# Redesigning an Antibody Fv Against a Bacterial Monooxygenase

The target is a bacterial antibiotic biosynthesis monooxygenase, and the binder is an antibody Fv made of a heavy chain (HC) and a light chain (LC). Nothing here was measured at the bench: the structures and the effects of mutations both come from computation.

Target sequence: MSSDLAFYVQFQVKPERLEEWKDAVREVIDRMSAESTFVSCHMHQDIQDANRFTLYERWNEPSFETFMQNQLEAKSYRQAYHEKLPDMLAQPRTVSFLSHIQEWHQAR

Starting design: VH: QVQLQQSGAEVKKPGESLKISCEASGYISKRLLIGWVRQMPGKGLEWMGIIKVGKGETRYSPPFQGQVTITADRSITTAYLEWSSLKASDTAMYYCAREFDFFGLRGMGPWGQGTLVTVSS VL: DIQMTQSPDSLAVSLGERATINCESSQTLYSKYNNLDNLAWYQQKPGQPPKLLISWASMRASGVPDRFSGSGSGTSFTLTISSLQAEDVAVYYCQQQLEYPSTFGQGTRLEIK

Residues are numbered sequentially along each chain. The modelled epitope combines target helices with a strand and nearby loops. CDR-H3 supplies a greasy centre: HC Phe100, Phe102, Phe103 and Leu105 lie against target residues including Met68, Leu72, His82 and Phe97. Charge surrounds it, with HC Arg98 pairing with the target's Glu73, and HC Arg31 and Lys55 with its Glu83. On the light-chain side, LC Tyr33 packs against the target's Pro92 and Thr94 and shares a backbone-to-backbone hydrogen bond with Val95, while LC Leu36 covers Phe97 and LC Trp56 covers Phe64 and Met68.

## LC Y33R and LC L36I

This design changes two CDR-L1 residues and is predicted to bind much worse, so the parent stays as it was. Tyr33 packs on the target's Pro92 and Thr94, and Leu36 on its Phe97. The model finds no reliable placement for either replacement. Arginine lacks tyrosine's aromatic ring, which may matter, but the two effects cannot be separated.

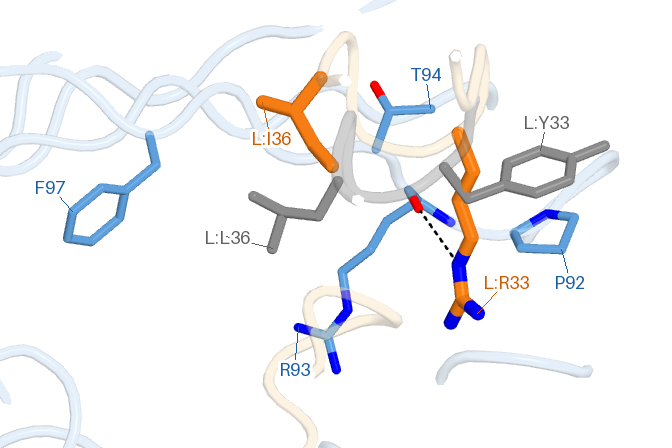
LC Y33R and L36I near the target's Pro92, Arg93, Thr94 and Phe97, with old side chains gray, new ones orange and target residues blue. Only one of the repeated predictions is pictured each time, with dashes for its possible hydrogen bonds; the discussion ignores those that don't recur across predictions.

## HC F102T and HC L105M

This CDR-H3 pair is predicted to be tolerated, with no real change in affinity, and the parent is kept. Phe102 packs on the target's Leu72 and Glu73; Thr102 hardly reaches Leu72. Met105 keeps Leu105's contact with Phe97 but not the one with Phe64. Methionine is still flexible and nonpolar, which probably helps it stand in for leucine.

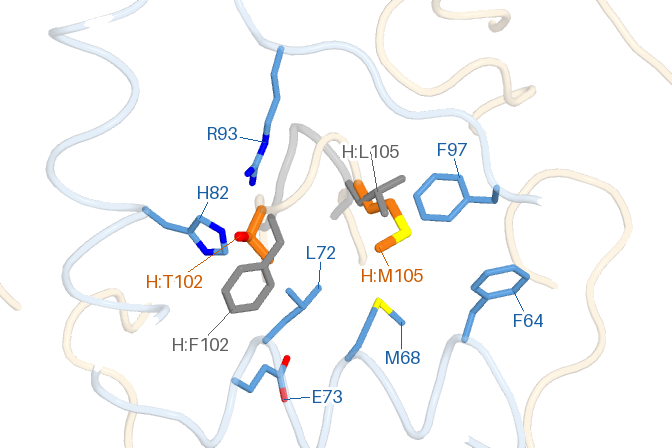
HC F102T and L105M, with target residues Phe64, Met68, Leu72, Glu73, His82, Arg93 and Phe97.

## LC Y33M

Alone at position 33, methionine comes out behind the parent in the prediction and is not carried forward. It retains the packing on the target's Pro92 and the backbone hydrogen bond with Val95, but loses Thr94. An aromatic ring probably suits this spot better than a flexible thioether chain. HC Lys55 also loses its salt bridge with Glu83, so the light chain may not account for the whole effect.

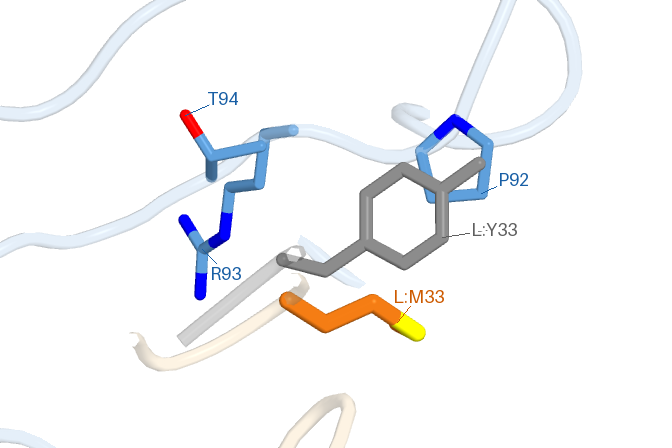
LC Y33M beside the target's Pro92, Arg93 and Thr94.

## HC K30P and LC Y33N

One mutation in CDR-H1 and one in CDR-L1 together are expected to reduce affinity, and the parent stands. HC Lys30 makes a hydrogen bond to the target's Gln79 through its own backbone; Pro30 packs on Gln79 instead. LC Asn33 keeps the backbone bond with Val95 but none of tyrosine's packing. Asparagine is small and polar, a likely handicap beside Pro92, though this design alone cannot apportion the loss.

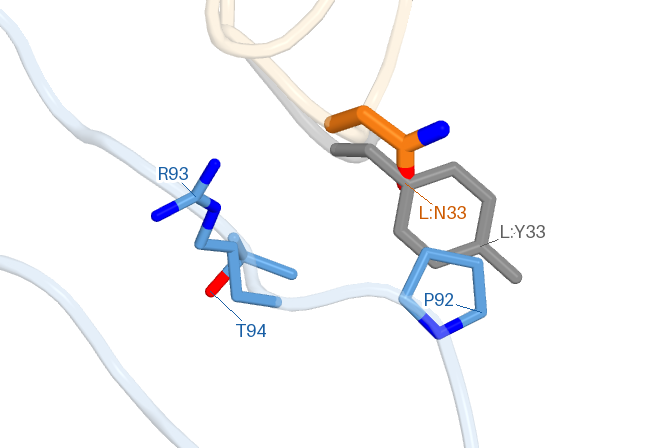
LC Y33N, with target residues Pro92, Arg93 and Thr94 drawn.

## LC Y33N

Tested by itself, this mutation is predicted to bind worse than the parent, which remains in place. Asn33 again holds the backbone hydrogen bond with the target's Val95 while losing the packing on Pro92 and Thr94. The backbone bond therefore seems insufficient without the ring.

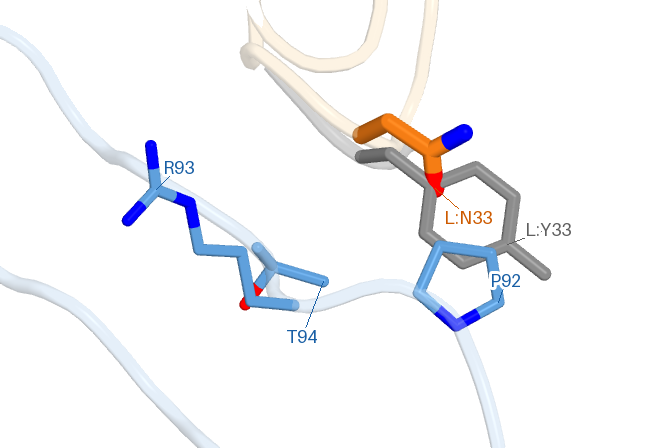
LC Y33N alone, near the target's Pro92, Arg93 and Thr94.

## HC G107L

This CDR-H3 mutation is predicted to be advantageous, and the design becomes the new parent. Gly107 has no steady contact with the target, whereas Leu107 packs on Glu65 and Met68. HC Phe100 also extends its packing to Leu72 and Glu73. The likely benefit is added nonpolar surface against Met68, and it outweighs the modelled loss of the HC Lys55 salt bridge with Glu83.

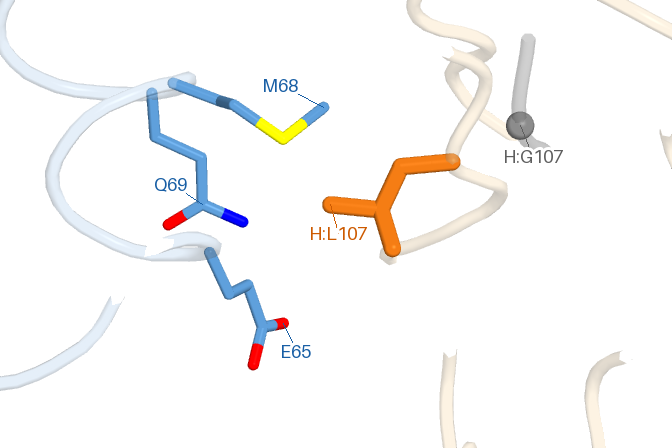
HC G107L, with the target's Glu65, Met68 and Gln69.

## LC Y33N, with HC Leu107 in place

On the new parent, the mutation is again predicted to bind worse and is dropped. Here Tyr33 packs on the target's Pro92 and bonds through its backbone to Val95; Asn33 keeps only the latter. Losing the aromatic contact with proline is the simplest explanation, and HC Leu107 does not compensate for it.

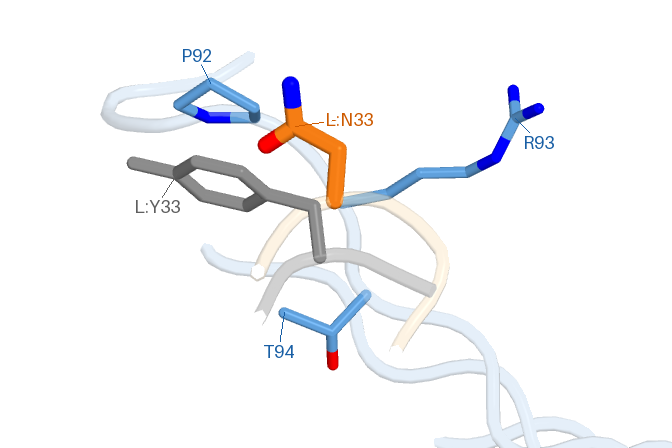
LC Y33N in the Leu107 background, with target residues Pro92, Arg93 and Thr94.

## HC G109N and LC Y33N

This pair falls behind the parent in the prediction, so neither mutation is kept. HC Gly109, in CDR-H3, has no steady target contact, while Asn109 gains a hydrogen bond to Glu65. LC Asn33 once more gives up the packing on Pro92. The new polar contact evidently does not make up for the pair's losses, but G109N is not tested alone.

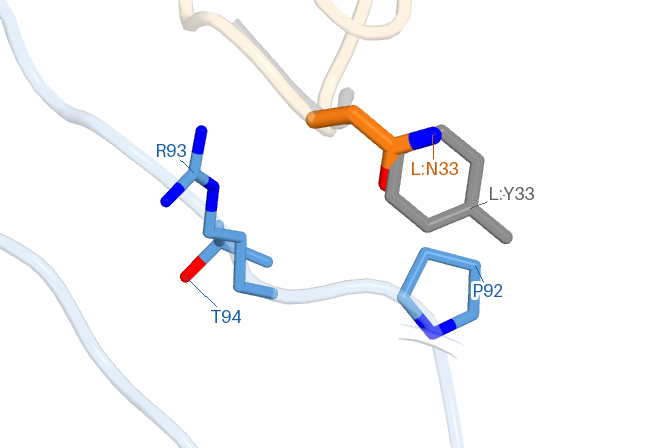
LC Y33N from the paired design, beside the target's Pro92, Arg93 and Thr94.

## HC F103E and LC Y33N

The combination is predicted to be damaging, and the parent is unchanged. HC Phe103 packs on the target's His82, Leu85 and Pro86; Glu103 trades this for a salt bridge with Arg93. LC Asn33 makes only marginal contact, losing even the backbone bond with Val95. One charge pair probably cannot replace the buried nonpolar surface, though both mutations may contribute.

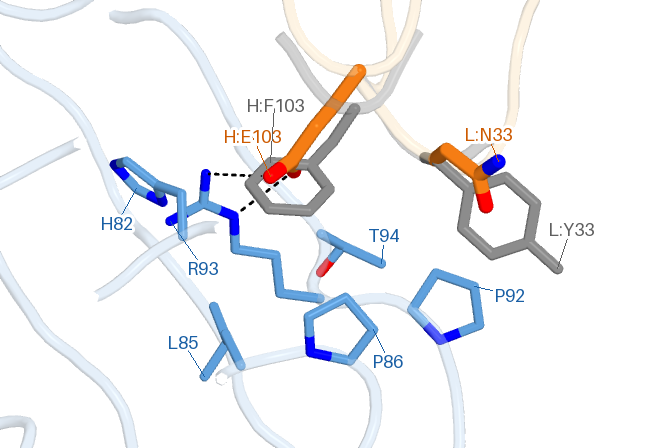
HC F103E and LC Y33N, with the target's His82, Leu85, Pro86, Pro92, Arg93 and Thr94.

## HC R98E and LC L36E

With both mutations, affinity is expected to fall sharply, and the parent is retained. HC Arg98 forms a salt bridge with the target's Glu73; Glu98 puts a like charge there. LC Leu36 packs on Phe97, which Glu36 scarcely meets. Charge repulsion at Glu73 is a likely contributor, but the two changes are not separated.

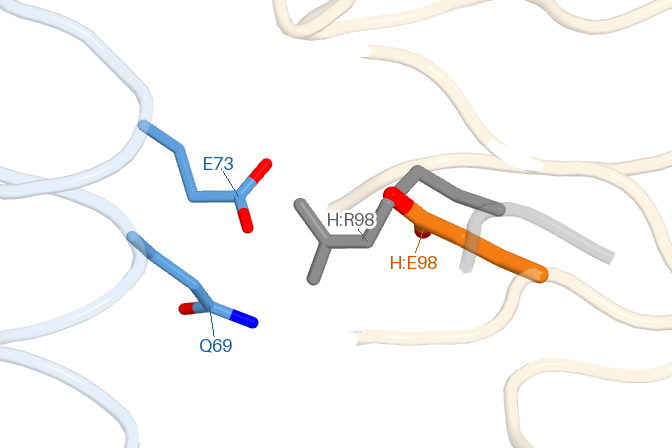
HC R98E near the target's Gln69 and Glu73.

## HC K30P

On its own, this CDR-H1 mutation is predicted to be neutral, and the parent is kept. Lys30 packs on the target's Gln79, while Pro30 only grazes Glu73 and Gln79. Lysine's charge has no partner here in the model, which may be why it can be spared.

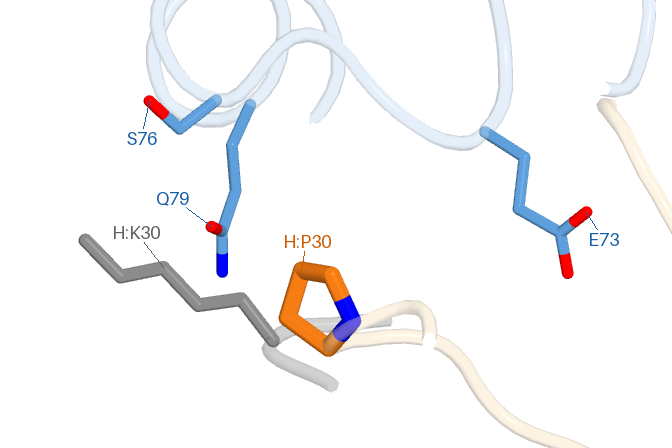
HC K30P, with the target's Glu73, Ser76 and Gln79 drawn.

## HC F100L and HC L105H

This CDR-H3 pair is predicted to bind worse, leaving the parent in place. Leu100 keeps Phe100's packing on the target's Met68 and Glu73 but loses Leu72. His105 has no steady contact, where Leu105 packs on Met68 and Phe97. Histidine's polarity probably fits this greasy patch poorly; the share due to F100L is unknown.

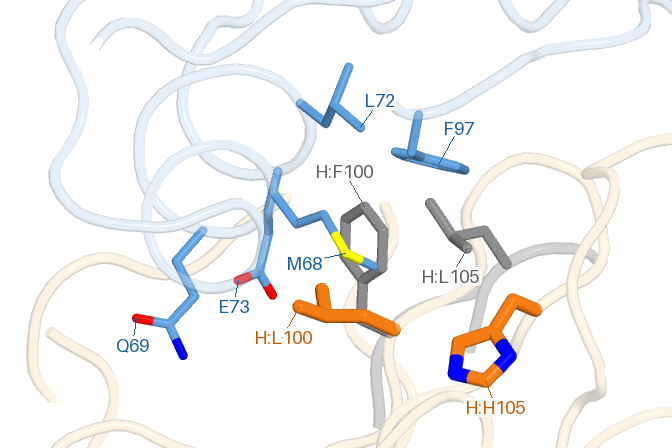
HC F100L and L105H, with target residues Met68, Gln69, Leu72, Glu73 and Phe97.

## HC F103G

Removing this side chain is predicted to be damaging, and the mutation is not adopted. Phe103 packs on the target's His82, Leu85 and Pro86; Gly103 touches nothing steadily. The lost nonpolar surface is the probable cause, and here no second mutation clouds the comparison.

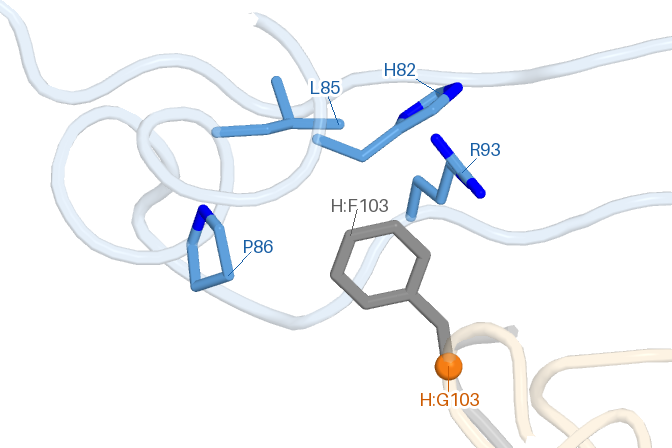
HC F103G beside the target's His82, Leu85, Pro86 and Arg93.

## HC G54A

This CDR-H2 mutation makes no appreciable difference in the prediction, so the parent carries on. Neither Gly54 nor Ala54 has a steady target contact, which fits the flat result.

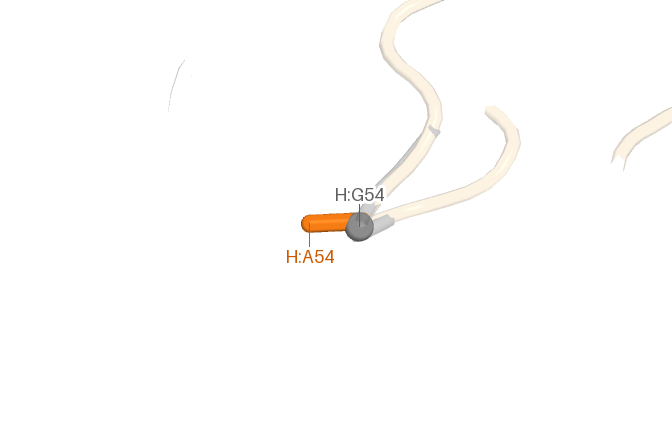
HC G54A, with no target residue close enough to be drawn.

## HC K30P and LC N38L

This pair is predicted to bind much better than the parent and replaces it. HC Pro30 packs on the target's Gln79, as Lys30 does. LC residue 38, in CDR-L1, has no steady target contact as either asparagine or leucine. Nearby, LC Asn34 gains a hydrogen bond to Arg93 and packing on Val95, while LC Asn35 loses its bond to Ser96. Since K30P alone is neutral, N38L probably matters, by itself or with Pro30, but the contacts do not explain the size of the gain.

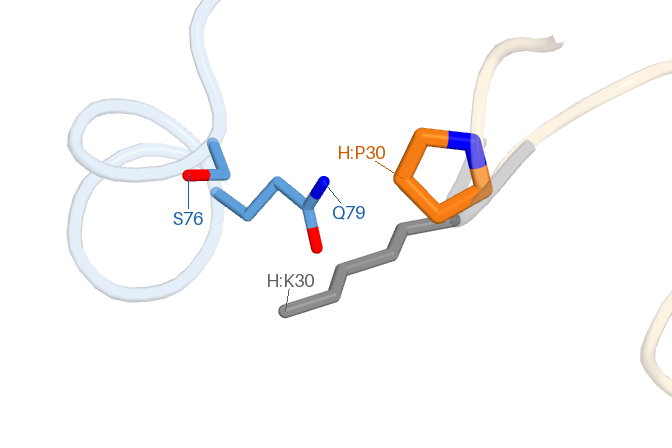
HC K30P, with the target's Ser76 and Gln79.

## The final design

The best design overall carries HC K30P, HC G107L and LC N38L, and is predicted to bind far better than the start.

Final design: VH: QVQLQQSGAEVKKPGESLKISCEASGYISPRLLIGWVRQMPGKGLEWMGIIKVGKGETRYSPPFQGQVTITADRSITTAYLEWSSLKASDTAMYYCAREFDFFGLRLMGPWGQGTLVTVSS VL: DIQMTQSPDSLAVSLGERATINCESSQTLYSKYNNLDLLAWYQQKPGQPPKLLISWASMRASGVPDRFSGSGSGTSFTLTISSLQAEDVAVYYCQQQLEYPSTFGQGTRLEIK

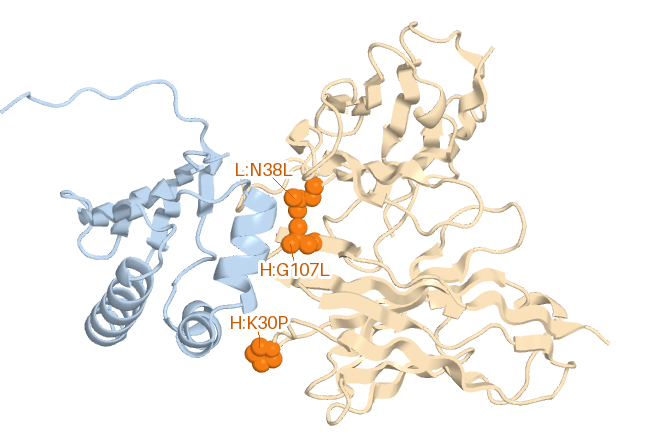
The whole final complex, with the target pale blue, the binder pale orange and the side chains that differ from the start shown as orange spheres.

## What this target wants from a binder

The predictions favor a nonpolar CDR-H3 against the target's helices. HC position 103 needs a large aromatic side chain near His82, Leu85 and Pro86: glycine is damaging alone, and glutamate fares badly alongside a second mutation. Leucine at HC 107 is the clearest single gain. HC 105 appears to accept leucine or methionine, with histidine doubtful, while HC 102 seems more forgiving.

LC position 33 favors tyrosine against Pro92. Asparagine and methionine each fall short alone, even with the backbone bond to Val95 intact, and arginine fails in a pair. LC 36 probably wants a nonpolar side chain facing Phe97, though it is never tested alone. At HC 98, a positive charge suits Glu73, and an acidic residue is best avoided.

HC 30 tolerates proline. LC N38L deserves a test on its own, as a reminder that a residue without target contacts may still matter.